Engineer: This site mixes exposed aromatic and aliphatic side chains with glutamates, mostly on strands. How does a nanobody cover the greasy patches while satisfying the polar groups? The target is a DUF1934 family protein from Fundicoccus ignavus.

Target sequence: MERREISLHVKQWVQHESSDERELFEVKTKGELVELSTFSRITYTDNNDVKIELKWRPQRNGEANILEIKQPAHSMFFDLSQNTLTPYHTPQGVWQLEIVTKQMSWQSLVDGHQLYLAYEIKHEQEMLGKYDFQLIYK

Starting nanobody: DVQLVESGGGLVQPGGSLRLSCAASESSLFFFHMAWYRQGPGEQRELVAVILNTGKPFYADSVKGRFTISRDNAKNMVYLLMSNLRPEDTAVYYCNRLDDGPWGQGTQVTVSS

In silico complex, binder last:
């Protein structure tokens, strides 16, 4: 088990429903990387004091195909091979929101590593949102 | 720390309108799904409206067509425009990130003739 402090830069883009423009949320902070034979995990706290945990499992050839992003209220799972479900409370009851993973990749950089994620959220075939997530850590 | 401050409540006659505001003091709200809740006298707090981080809104049946939730990410604000108010809308109104705590003081809305 390897455990170390990392520097990380997170960018998250949200596609606005009424325009082609994307809004950007950005965090530069310190976090912790844990590496085991069965999974890797990054934890950090964002600018809103929200504790974030990213967890993924090694795959053949070192590529992961499932990523979990955990927040206090919600966990999201990302899987290129199938859509996943996340419960959300609405005034109409608890909806099972479908997460459609479009892109998910890990890349070694000259000075660090990059995780990139592009996904959509749907409910009963209706598109609710489009998102991009980039994490660079070293 | 993120603090959310509700304002805009008051006393209004039935059929009247009010606009509630929710302000964050230190951090951007734009990434969060935001919600308005209300709690009437002796009642449990209930979810009234949700606005996704994309701007898409959802409403309780009791307020649909009368209330409008909106957000202004540039001003770090969430609003609840309440129209055609009824005595049963009397409550303390709270805003928060969806399914999160803790709660602020809220803003009192009283609908009385």
């Amino acid at each position: 088990m390897e455990r170390r402090e990392i520097s990380l830069h997170v960018k998250q883009w949200v596609q606005h429903e009424s325009s082609d423009e994307r809004e950007l949320f950005e965090v530069k902070t310190k976090g912790e990387l844990v590496e085991l034979s069965t999974f890797s995990r990054i934890t950090y706290t964002d600018n809103n004091d929200v504790k974030i945990e990213l967890k993924w499992r090694p795959q053949r050839n070192g590529e992961a195909n499932i990523l979990e992003i955990k927040q206090p209220a919600h966990s999201m799972f990302f899987d290129l091979s199938q859509n996943t479900l996340t419960p959300y409370h609405t005034p109409q009851g608890v909806w099972q929101l479908e997460i459609v993973t479009k892109q998910m990749s890990w890349q070694s950089l000259v000075d660090g590593h990059q995780l990139y994620l592009a996904y959509e959220i749907k409910h009963e075939q209706e598109m609710l949102g489009k998102y991009d997530f980039q994490l660079i850590y070293k | 720390d993120v603090q959310l401050v509700e304002s805009g409540g008051g006393l209004v006659q039935p059929g009247g309108s009010l606009r509630l505001s929710c302000a964050a003091s230190e951090s951007s709200l734009f990434f969060f799904h935001m919600a308005w809740y209300r709690q009437g006298p002796g009642e449990q707090r209930e979810l009234v409206a949700v606005i996704l981080n994309t701007g898409k809104p959802f409403y309780a049946d009791s307020v649909k067509g009368r209330f409008t939730i909106s957000r202004d990410n540039a001003k770090n604000m969430v609003y609840l425009l309440m129209s055609n108010l009824r005595p049963e809308d009397t409550a303390v109104y709270y805003c928060n990130r969806l399914d999160d705590g803790p709660w602020g003081q809220g803003t009192q809305v009283t609908v009385s003739s």

Analyst: Every structure and outcome here is a computed prediction, untested by experiment. Numbering is sequential along each chain, with no antibody scheme. Substitutions are always in the binder, and each trial is compared with the incumbent, the best design so far.

Engineer: Are p.Thr54His and p.Tyr59Phe together predicted to improve on the start?

Analyst: No, a large step backward, with no reliable pose. In CDR2, Thr54 hydrogen-bonds to the backbone at target Glu17 and Leu128, and Tyr59's backbone bonds to target Gln92. Histidine may crowd the first site, but neither substitution is isolated.

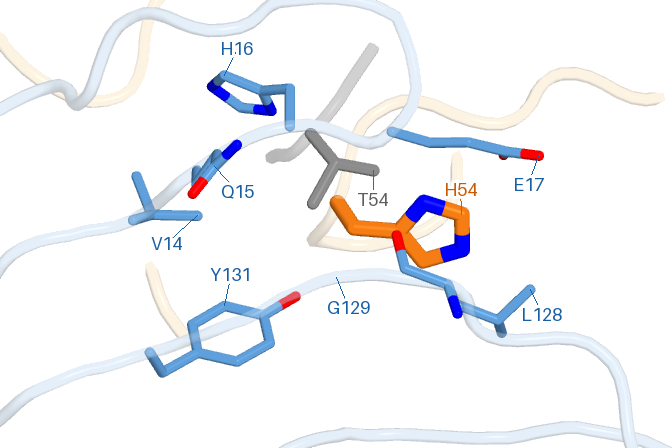
p.Thr54His near target Glu17 and Leu128, with the old side chain gray, the new one orange and target residues blue. Throughout, dashed lines are the polar contacts of just the one model drawn; the discussion ignores those that don't recur across predictions.

Engineer: Is the nanobody expected to bind better with p.Arg97Val?

Analyst: No, worse, and its placement becomes uncertain. Arg97 in CDR3 only grazes target Asn48 and Val50, so the contacts don't explain the loss.

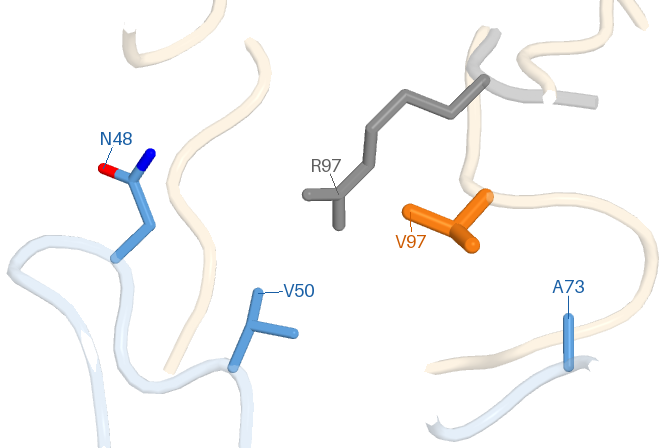
p.Arg97Val near target Asn48, Val50 and Ala73.

Engineer: Good or bad for predicted binding: p.Asn53Val?

Analyst: Bad, with no dependable pose. Asn53 in CDR2 rests against target Val14 and Tyr131 and hydrogen-bonds to the latter. Valine's side chain cannot make that bond, which may be the cost.

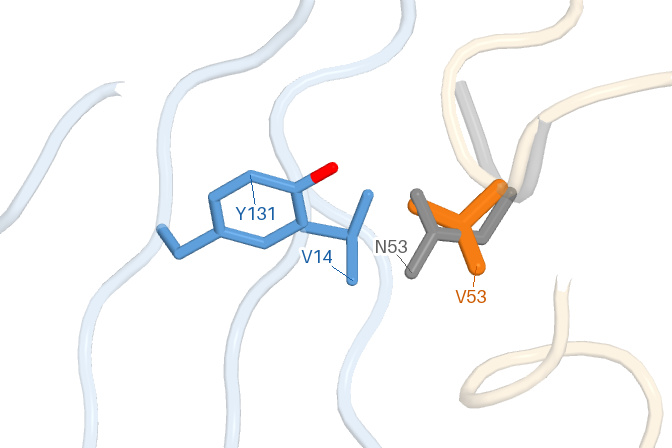
p.Asn53Val laid onto the incumbent's pose, with target Val14 and Tyr131.

Engineer: Is p.Leu98Ile a predicted improvement?

Analyst: No, a large setback, without a credible pose. Leu98 in CDR3 merely brushes target Ala73, His74, Tyr88 and His89. Branching closer to the backbone might disturb the loop, but such light contacts explain little.

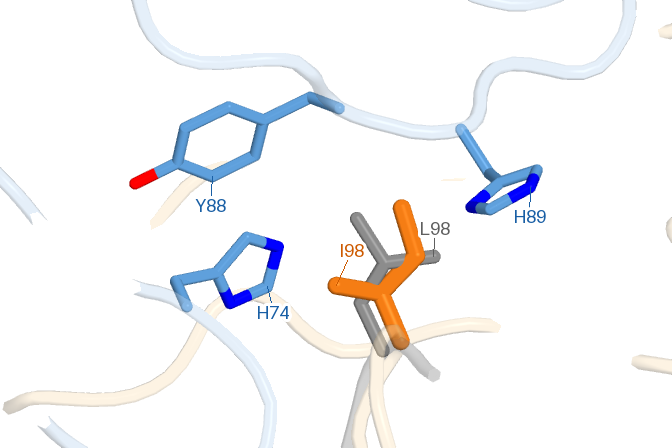
p.Leu98Ile laid onto the incumbent's pose, with target His74, Tyr88 and His89.

Engineer: Should it bind better with p.Phe31Leu, p.Phe32Trp, p.Tyr59Arg and p.Leu98Pro?

Analyst: No, it is predicted to be worse, and no pose is convincing. In CDR1, Phe31 lies against target Gln12, Val14 and Phe25, and Phe32 against target Asn48 and Val50. Resizing both, adding a charge and constraining CDR3 with proline leaves several possible causes.

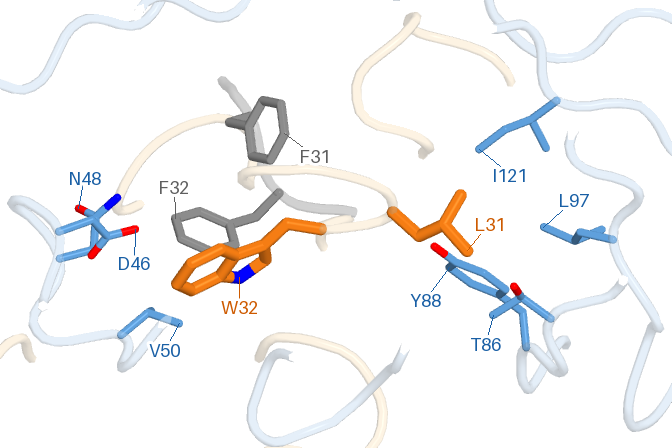
p.Phe31Leu and p.Phe32Trp laid onto the incumbent's pose, with target residues including Asn48, Val50 and Tyr88.

Engineer: Good or bad in the prediction: p.Asn53Phe?

Analyst: Bad, again without a trustworthy pose. Both a small and a large hydrophobe lose here, which suggests that asparagine's hydrogen bond to target Tyr131 matters more than added greasy surface.

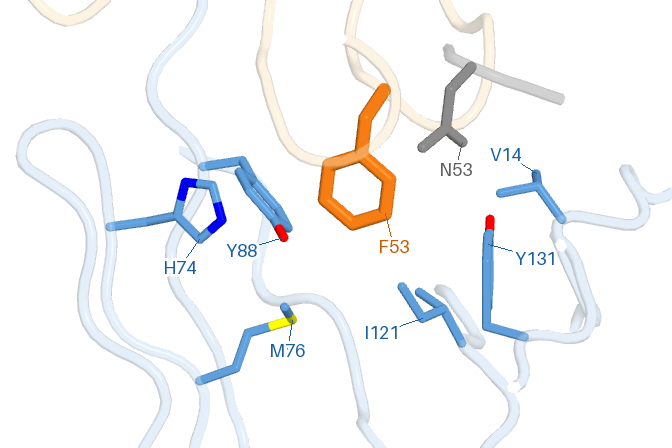
p.Asn53Phe with target residues including Val14 and Tyr131.

Engineer: Do p.Ser27Asn and p.Leu52Phe improve the prediction?

Analyst: Yes, and they form the new incumbent. In CDR1, Ser27 hydrogen-bonds to target Asn47 and Asn48, whereas Asn27 bonds only to Asn48's backbone. In CDR2, Phe52 keeps leucine's contact with target Leu128 and adds Trp95, plausibly covering more hydrophobic surface. Binder Asp1 also loses an unfavorable approach to target Asp49. The credit cannot be divided.

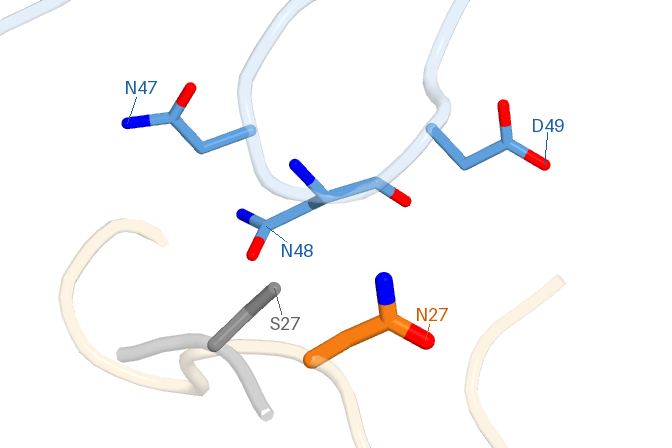
p.Ser27Asn beside target Asn47, Asn48 and Asp49.

Engineer: Is binding modelled as better with p.Leu98Phe?

Analyst: Yes, better, and it carries forward. In the incumbent, Leu98 packs against target Tyr88, while phenylalanine also reaches Thr90 and Trp95. A broad, flat ring probably fills this aromatic patch more fully.

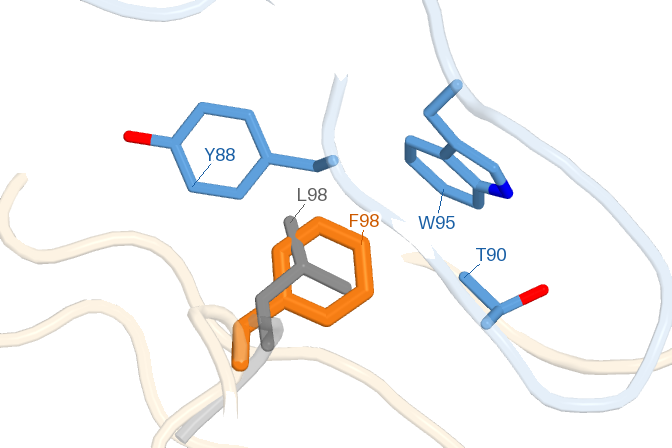
p.Leu98Phe with target Tyr88, Thr90 and Trp95.

Engineer: Good or bad for expected binding: p.Phe30His with p.His33Asn?

Analyst: Very bad, with no reliable placement. In CDR1, Phe30 covers target Glu23, Leu24 and Phe25, and His33 meets target Tyr88. Both replacements are smaller and polar, so either could weaken packing.

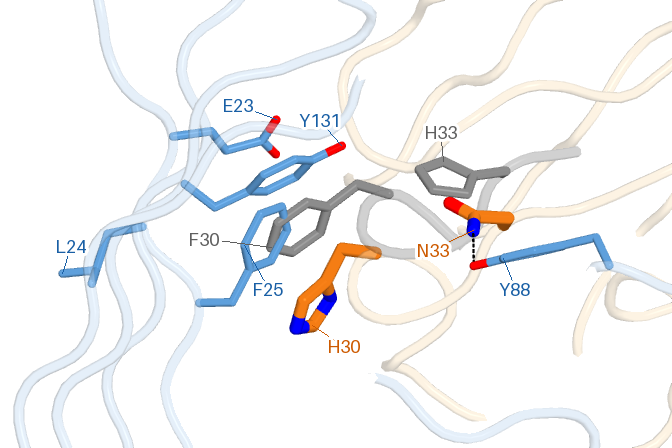
p.Phe30His and p.His33Asn with target residues including Glu23, Phe25 and Tyr88.

Engineer: Are p.Phe30Ile and p.Phe98Tyr predicted to beat the incumbent?

Analyst: No, they fall far behind, and the pose is uncertain. Isoleucine removes the ring beside target Phe25, while tyrosine adds a hydroxyl that may lack a partner near target Tyr88 and Trp95. Either could be responsible.

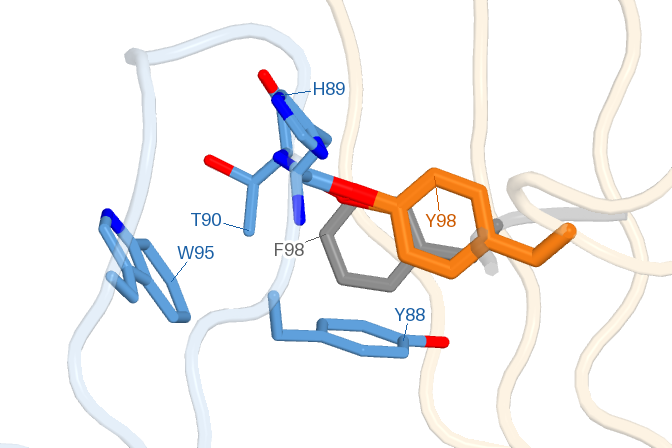
p.Phe98Tyr with target Tyr88, His89, Thr90 and Trp95.

Engineer: Is it expected to bind better with p.Ser28Thr, p.Val50Ala, p.Lys56Arg and p.Phe58Leu?

Analyst: No, much worse, and the pose shifts. CDR1 position 28 loses its backbone hydrogen bond to target Asn48. In CDR2, Ala50 loses valine's light touch on target Trp95, and Leu58 keeps target Trp95 but gives up Leu128. Arg56 preserves lysine's salt bridges to target Glu17 and Glu126, so retaining those is not enough.

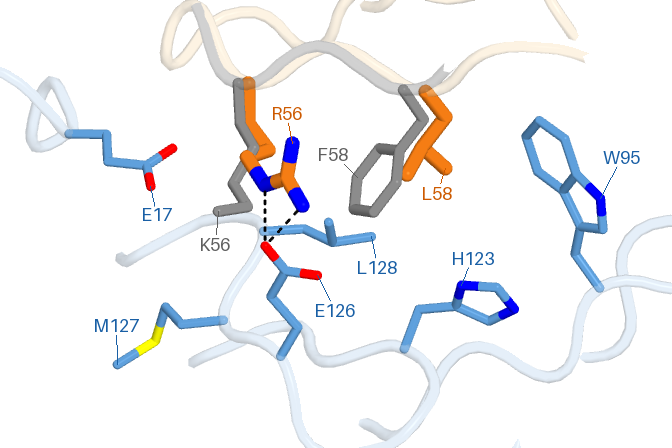
p.Lys56Arg and p.Phe58Leu with target residues including Glu17, Trp95, Glu126 and Leu128.

Engineer: Good or bad, as modelled: p.Asn27Ser, p.Phe30Leu, p.Phe52Tyr and p.Phe58Tyr?

Analyst: Very bad, with no credible pose. Position 27, bonded to target Asn48, reverts, and position 30 loses its ring. Phe52 and Phe58 both sit against target Trp95 and Leu128, where hydroxyls could be costly to bury, though no single cause is established.

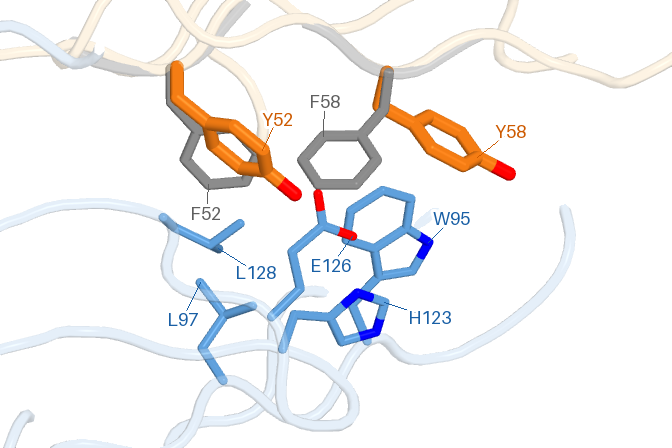
p.Phe52Tyr and p.Phe58Tyr laid onto the incumbent's pose, with target residues including Trp95 and Leu128.

Engineer: Is p.Phe58Leu alone a predicted improvement?

Analyst: No, a step backward. Leucine keeps target Trp95 but trades Leu128 for Thr90, Pro91 and Gln92. Binder Phe52 also loses target Trp95, and binder Asp99 loses target His74. In this background, the smaller side chain seems to loosen the surrounding packing.

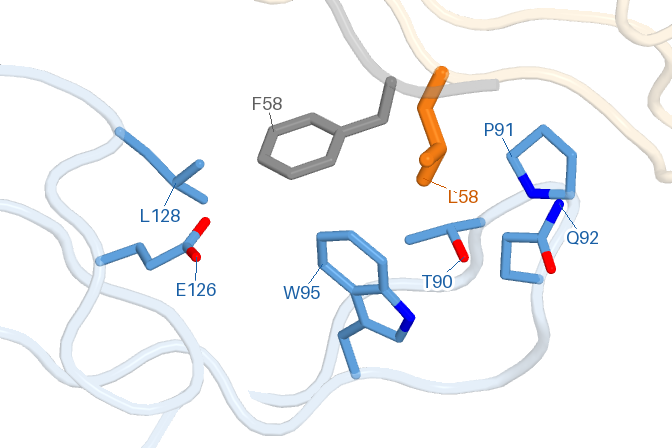
p.Phe58Leu with target residues including Pro91, Trp95 and Leu128.

Engineer: Should binding be better with p.Phe52Ser and p.Phe98Arg?

Analyst: No, it is predicted to be far worse, with no dependable pose. Both rings contact target Trp95, with Phe52 also on Leu128 and Phe98 on Tyr88 and Thr90. A small polar group and a charge probably suit that surface poorly, although their effects aren't separated.

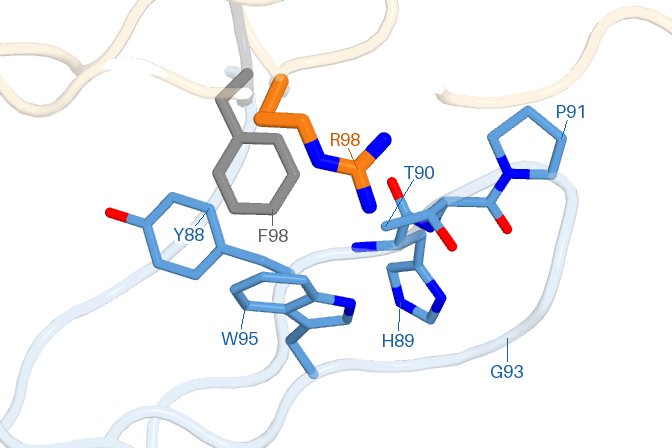
p.Phe98Arg laid onto the incumbent's pose, with target residues including Tyr88, Thr90 and Trp95.

Engineer: Good or bad for predicted binding: p.Phe30Arg, p.Phe31Ile, p.Phe58Leu and p.Tyr59Phe?

Analyst: Good, and all are kept. Arg30 still packs against target Phe25 and turns the Glu23 contact into a salt bridge. Ile31 retains target Phe25 but drops Gln12 and Val14. Leu58 now holds target Trp95 and Leu128 and adds His123, while Phe59 grazes Trp95, where tyrosine has no lasting contact. Binder Phe52 gains target Leu97, and positions 27 and 28 release target Asn48. The salt bridge is a plausible contributor, but isn't isolated. Since p.Phe58Leu loses alone, context evidently matters.

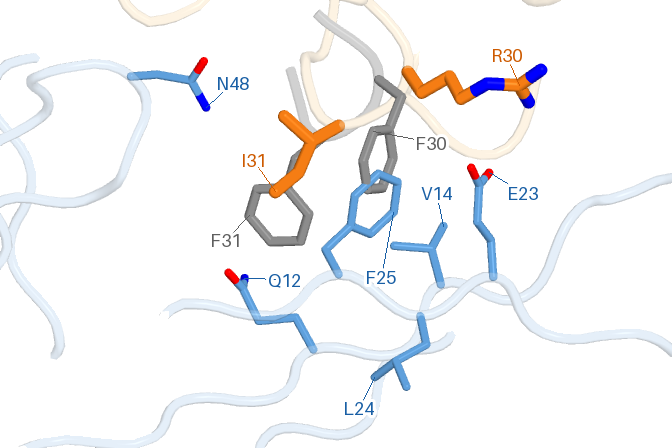
p.Phe30Arg and p.Phe31Ile with target residues including Val14, Glu23 and Phe25.

Engineer: Which design is best overall?

Analyst: That one. It is predicted to be far better than the start, with moderate confidence in its interface.

Final nanobody: DVQLVESGGGLVQPGGSLRLSCAASENSLRIFHMAWYRQGPGEQRELVAVIFNTGKPLFADSVKGRFTISRDNAKNMVYLLMSNLRPEDTAVYYCNRFDDGPWGQGTQVTVSS

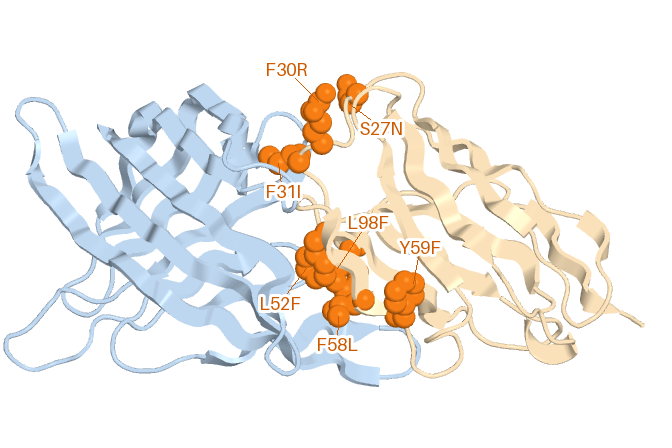
The final complex, with the target pale blue, the binder pale orange and side chains that differ from the start as orange spheres.

Engineer: What does this target want from a binder?

Analyst: The predictions favor hydrophobic cover over target Tyr88, Trp95, Leu97 and Leu128, supplied by binder Phe98, Phe52, Val50, Leu58 and framework Leu47. Phenylalanine at 98 is the one gain traced to a single substitution.

Alongside that, they favor matched polar groups: binder Asn53 bonding to target Tyr131, Thr54 bonding to the target backbone, and positive charges at 56 and 30 facing target Glu17, Glu126 and Glu23. Binder Arg30 and Ile31 also cover target Phe25.

They disfavor hydrophobes at 53, valine at 97, isoleucine at 98 and leucine at 58 without accompanying changes. Polar or charged replacements at 52 and 98 also look risky, although that evidence comes only from combined substitutions.